Fitting a minibinder to a rubredoxin surface

A surface that mixes oily side chains with charged ones and exposed backbone poses a chemical problem: a binder has to cover the nonpolar parts without leaving polar groups stranded away from water. Here that surface belonged to a rubredoxin from Pseudomonadota, possibly one domain of a longer protein, and the 65-residue binder met it with two helices. All structures and changes in binding were computed, and none was checked by experiment.

Target sequence: MKIWASDPSPDLVAVFRDIAATRMADLPICNARLQVEAVGFQRTAAGHWAGVMITPWAINLLCLPGQLDGWPALAACSKHDWRFPSGDYEFTVADEASLGNYHLCSLFSPVLEFDSHEQARLTALAAAHALFAEPLSAPASAPAPTRRAFLGLSG

Starting binder: MNLTKKEFLEKIEEVIEEFDKLYEEYDEGDPKFKKIYKYLNTKWQVLVIQFLLSGGNDDDDDYNQ

Each variant was made from the best design so far and compared with it. Mutations always refer to the binder.

1. E28->F changed a loop glutamate that only grazed target P145. Honestly, the prediction looked like a wash. The phenylalanine found no lasting partner, so its ring probably buried nothing useful, and the mutation was dropped.

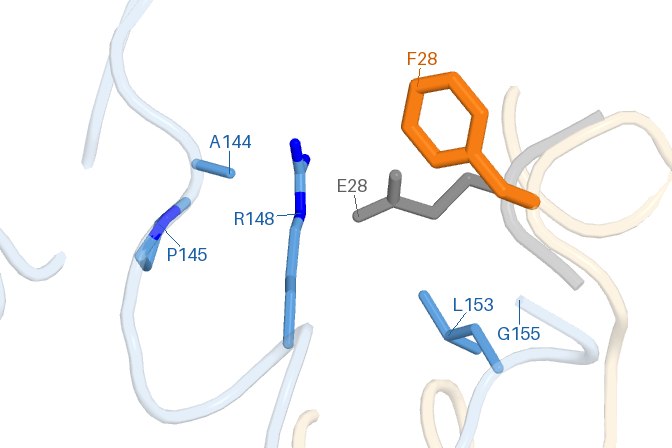
E28->F near target P145 and R148, with the old side chain gray, the new one orange and target residues blue. Throughout, dashed lines are the polar contacts of just the one model drawn; some don't hold up in repeat predictions, and the text doesn't count them.

2. F8->L shrank a first-helix ring that rested on target L27 and I29. The predicted loss of affinity was large, and the variant could not be placed on the target with confidence. Leucine is also hydrophobic, which suggests that the ring's size or flat shape mattered.

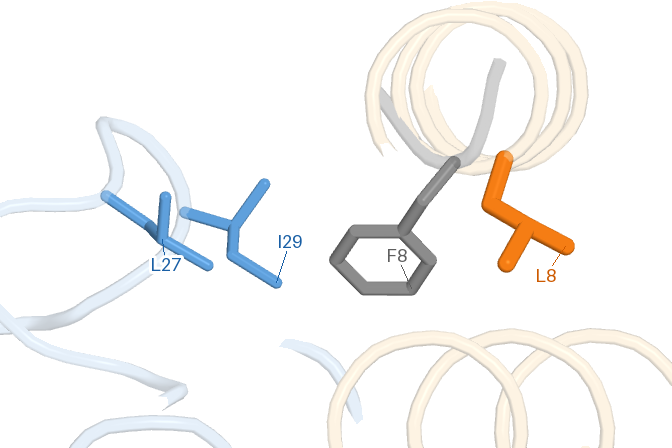
F8->L laid onto the earlier design's pose, beside target L27 and I29.

3. F51->N replaced a second-helix ring lying against target M24 and L27. All told, the variant was predicted to bind far more weakly. No reliable pose emerged, plausibly because a small polar amide is poor cover for two greasy side chains.

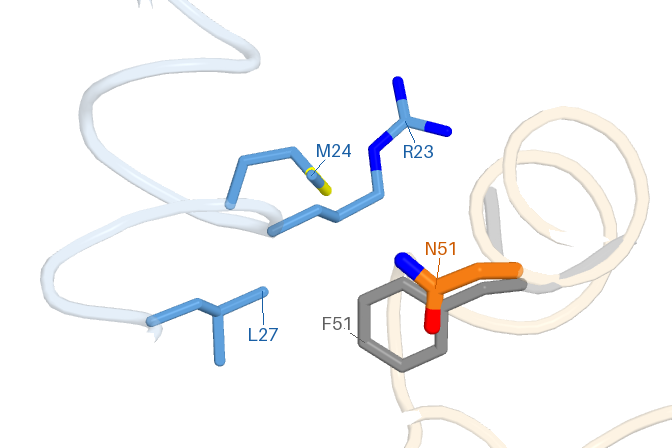
F51->N with target R23, M24 and L27.

4. D20->Q/W44->F altered an aspartate salt-bridged to target R147 and a tryptophan that contacted target I29, S109 and P110 while hydrogen-bonding to the target's W57 backbone. The complex showed improved predicted binding, and this became the best design so far. F44 kept the packing without the hydrogen bond, Q20 brushed target F150, L151 and L153, and binder I16 gained target P110 and L153. The smaller ring may have let the helices settle better, though this pair could not separate the two effects.

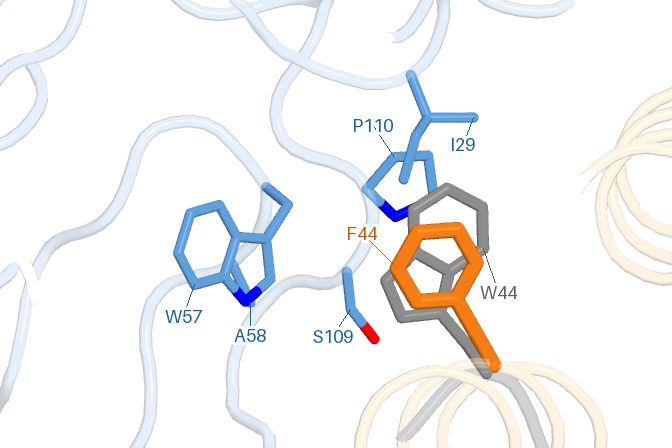
W44->F among target I29, W57, S109 and P110.

5. F19->M exchanged a first-helix ring that leaned on target P110 and F150. Compared with the best design so far, predicted affinity hardly changed, and F19 stayed. Methionine only skimmed target S109 and P110, so the aromatic packing seemed dispensable.

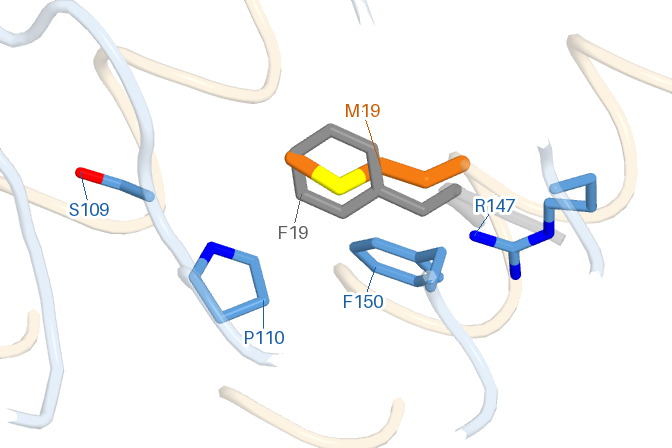
F19->M near target S109, P110 and F150.

6. F51->D put a charge in place of the ring covering target M24. In the model this was a major setback for binding, with no trustworthy pose. As with asparagine, the likely cost was lost hydrophobic cover, perhaps compounded by pulling a carboxylate out of water.

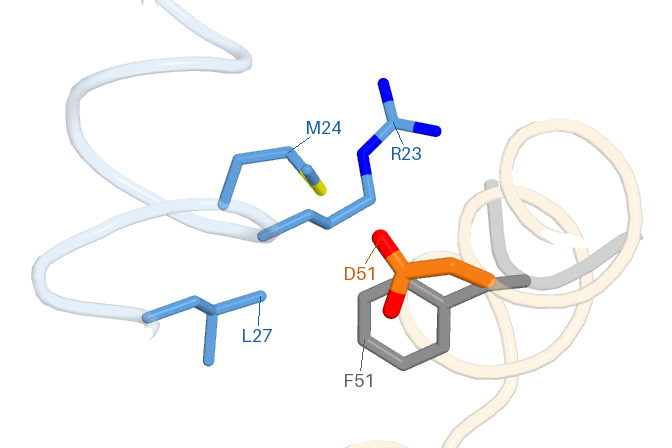
F51->D laid onto the earlier design's pose, beside target R23, M24 and L27.

7. Q20->D/D61->E reverted the glutamine that brushed target F150, L151 and L153, and lengthened a loop residue with no regular partner. The mutant looked like a computational draw and was set aside. Neither new residue held a contact, and the salt bridge did not return. This apparent indifference at position 20 pointed to W44->F as the likelier source of the earlier gain.

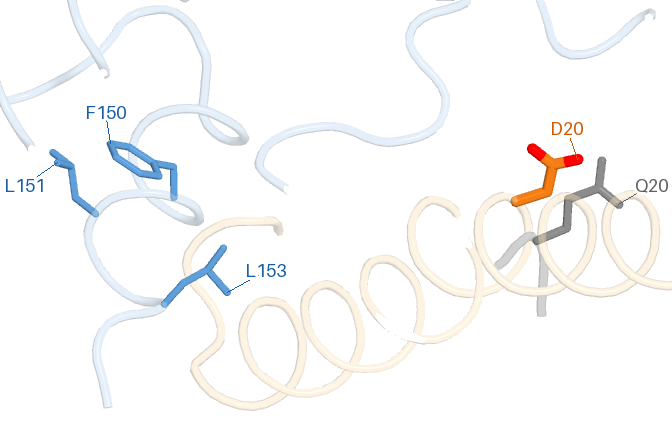
Q20->D near target F150, L151 and L153.

8. F19->Q swapped the ring on target P110 and F150 for an amide. The prediction classed it as affinity-enhancing, and it was carried forward. Q19 hydrogen-bonded to the backbone of target S109, although binder N41 lost its own backbone bond to that residue. Glutamine probably suited this exposed loop because it offered a polar side-chain partner that phenylalanine and methionine could not.

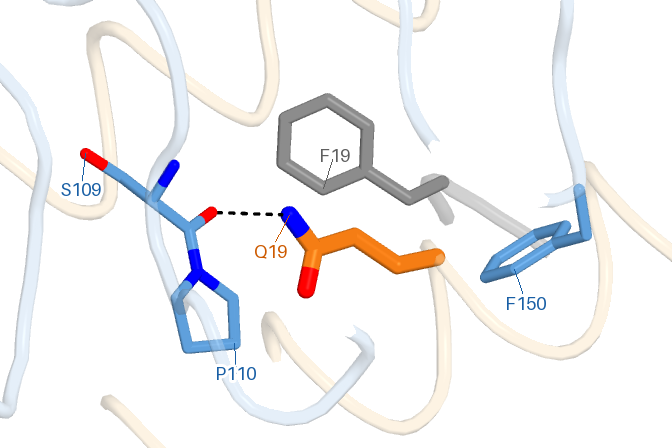
F19->Q with target S109, P110 and F150.

9. Y37->E/L52->N changed two second-helix residues: a tyrosine on target L151, and a leucine that nestled against target I19, R23 and M24 with a backbone hydrogen bond to R23. The variant was expected to bind more weakly and was discarded. The binder shifted, E37 lost steady contact, and N52 only grazed the leucine's former partners and target E96. Lost nonpolar packing at either position could have been responsible.

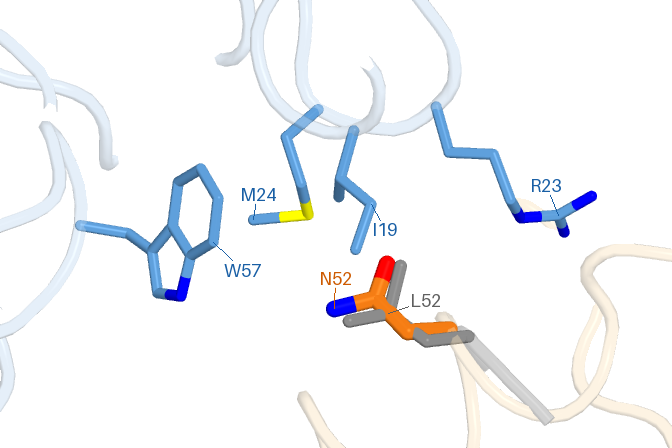
L52->N among target I19, R23, M24 and W57.

10. Y37->F/G56->L removed the hydroxyl from the tyrosine on target L151 and enlarged a loop glycine lightly touching target R23. Following these mutations, modelled binding was impaired. F37 held no contact, while L56 reached target E96 and A97. The hydroxyl or the glycine's flexibility may have mattered, but neither was tested alone.

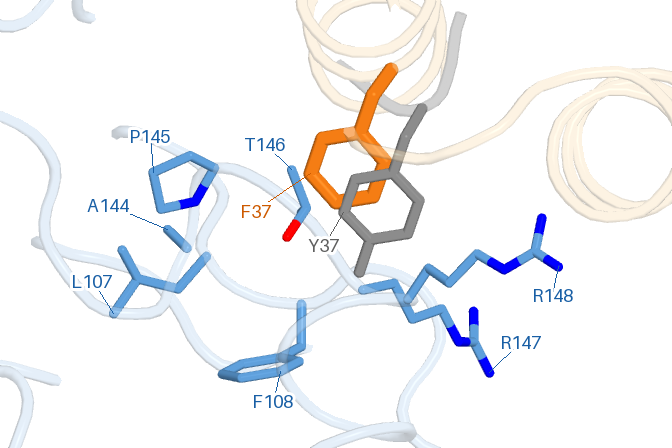
Y37->F near target L107, F108 and R147.

11. Y23->Q/Q50->Y replaced a first-helix tyrosine that had no steady partner and a second-helix glutamine at the edge of target C77. Predicted affinity stayed about level, so neither was kept. Q23 remained unengaged and Y50 packed against C77, apparently too peripheral a contact to help.

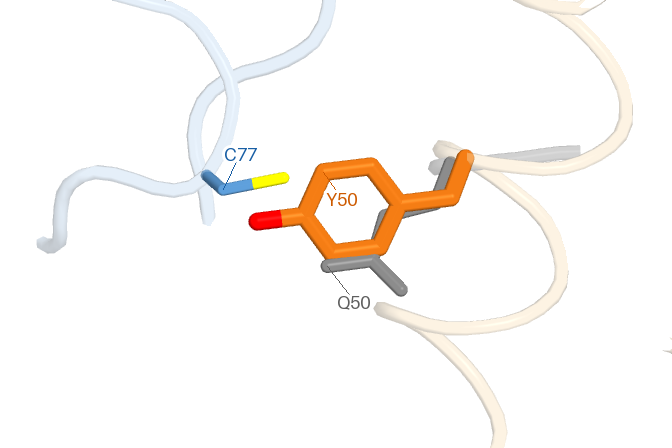
Q50->Y beside target C77.

12. L52->Y enlarged the leucine seated against target I19, R23 and M24. This was a severe setback for predicted binding. Yet tyrosine kept those contacts and added a hydrogen bond to target Y102, while binder I12 lost target I29. The contacts do not explain so large a drop, though the ring may have been too bulky for the recess.

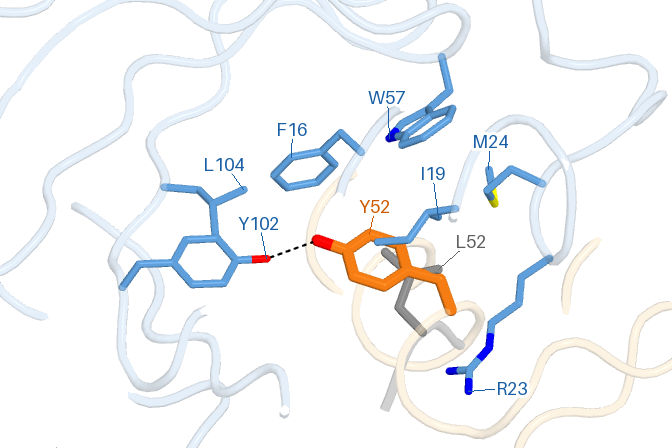
L52->Y among target I19, R23, M24 and Y102.

13. I16->L/F33->E changed a first-helix isoleucine grazing target I29 and a second-helix ring on target L153. The computed result was essentially a tie, and the best design so far stood. L16 met target P110 and E33 had no partner. With other contacts appearing and binder I12 losing target I29, gains and losses may have cancelled.

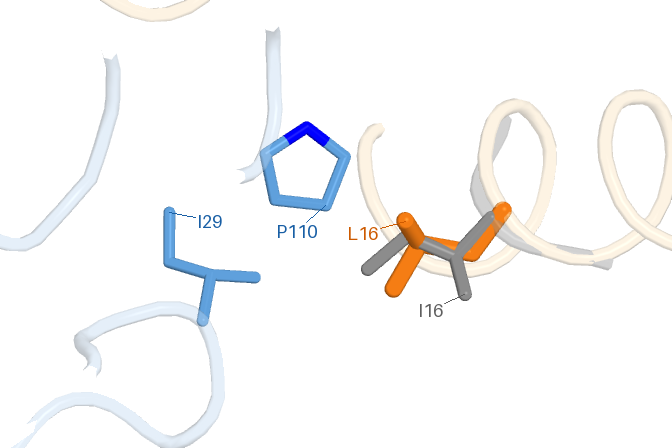
I16->L with target I29 and P110.

14. Q19->A trimmed away the amide bonded to the target's S109 backbone. The model marked it as strongly affinity-reducing. Alanine made no lasting contact. Since phenylalanine and methionine had been tolerated, the position seemed to need enough length to reach the loop, with a hydrogen bond as a further benefit.

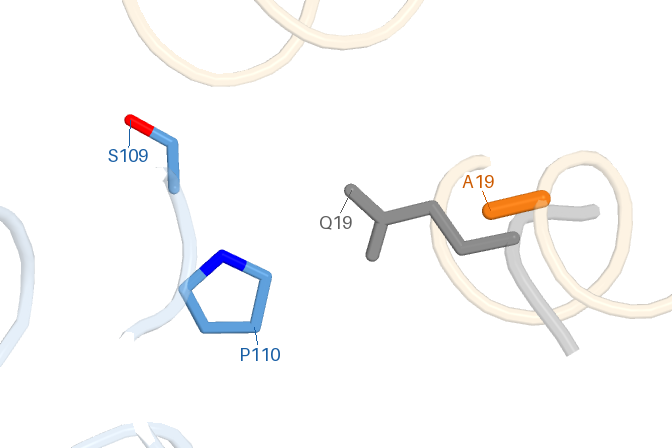
Q19->A near target S109 and P110.

15. Y23->K/D27->P changed a helix residue and a loop residue, neither in regular contact with the target. Overall, the variant was predicted to bind much as before and was not retained. K23 just reached target E113 and P27 stayed clear, so both probably lay too far out to matter.

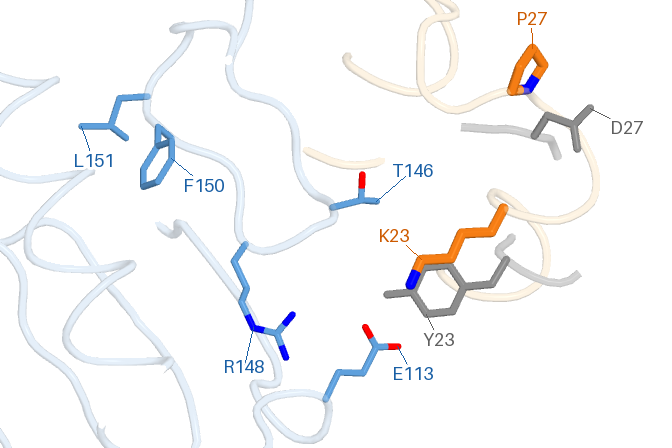
Y23->K/D27->P with target E113, R148 and F150.

16. K34->F/Q45->E altered two second-helix residues: a lysine on target L153, and a glutamine that hydrogen-bonded to target T92 while lying across target L104, C105 and S106. The complex showed stronger computed binding and became the best design so far. F34 rested on target G152, and E45 hydrogen-bonded to target N60 and S109 while still touching L104. A carboxylate suits such hydrogen-bond donors, and a ring can lie close against glycine, so either mutation could have helped.

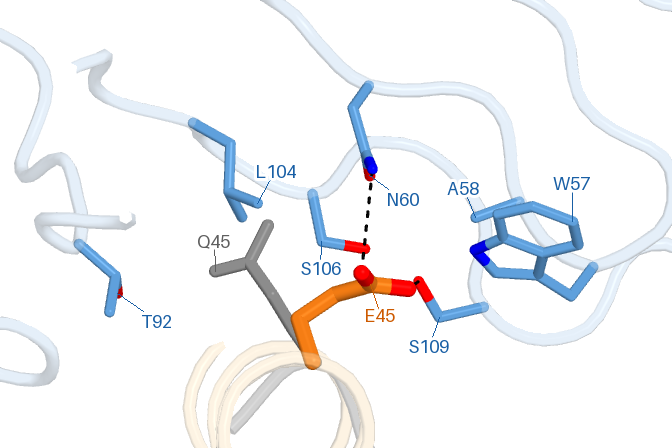
Q45->E among target N60, T92, L104 and S109.

17. K5->D/K38->Q replaced a first-helix lysine lying on target L27 and a second-helix lysine with no steady partner. The prediction showed a loss of affinity. D5 merely grazed target R23, Q38 stayed unengaged, and binder F44 lost target I29. Aspartate lacks lysine's long nonpolar stem, a possible cause, although the two mutations were not separated.

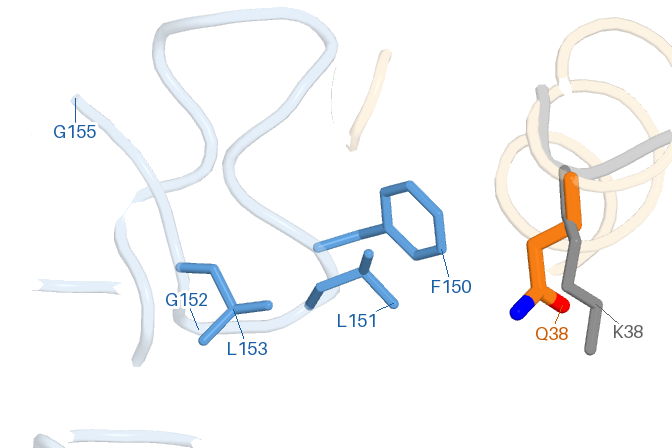
K38->Q near target F150, L151 and L153.

The best design overall was variant 16, carrying F19->Q, D20->Q, K34->F, W44->F and Q45->E. It was predicted to bind far better than the starting design, with a confidently modelled interface.

Final binder: MNLTKKEFLEKIEEVIEEQQKLYEEYDEGDPKFFKIYKYLNTKFEVLVIQFLLSGGNDDDDDYNQ

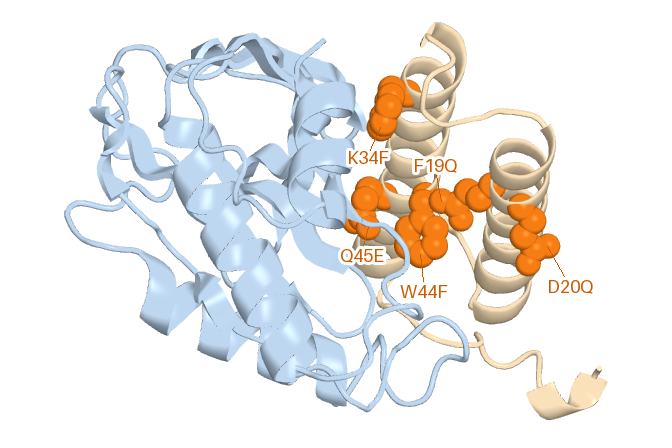
The final complex, with the target pale blue, the binder pale orange and side chains that differ from the start as orange spheres.

For this target, the predictions favor hydrophobic cover over its M24, L27 and I29, with phenylalanine at binder positions 8 and 51, and leucine at binder position 52 against target I19, R23 and M24. The final model extends that packing with binder F44 on target I29 and P110, V48 on target W57, and I49 on target A94 and L104.

Around target S109, the predictions favor polar side chains long enough to reach it: glutamine at binder position 19 and, less certainly, glutamate at 45. Binder F34 came only as part of a pair, while K5 and Y37, which bonds to the target's L107 backbone in the final model, seem prudent to keep. The changes to avoid are leucine at 8, alanine at 19, small polar residues at 51 and tyrosine at 52. Mutations at outlying binder positions such as 23, 27, 28 and 61 brought no predicted benefit.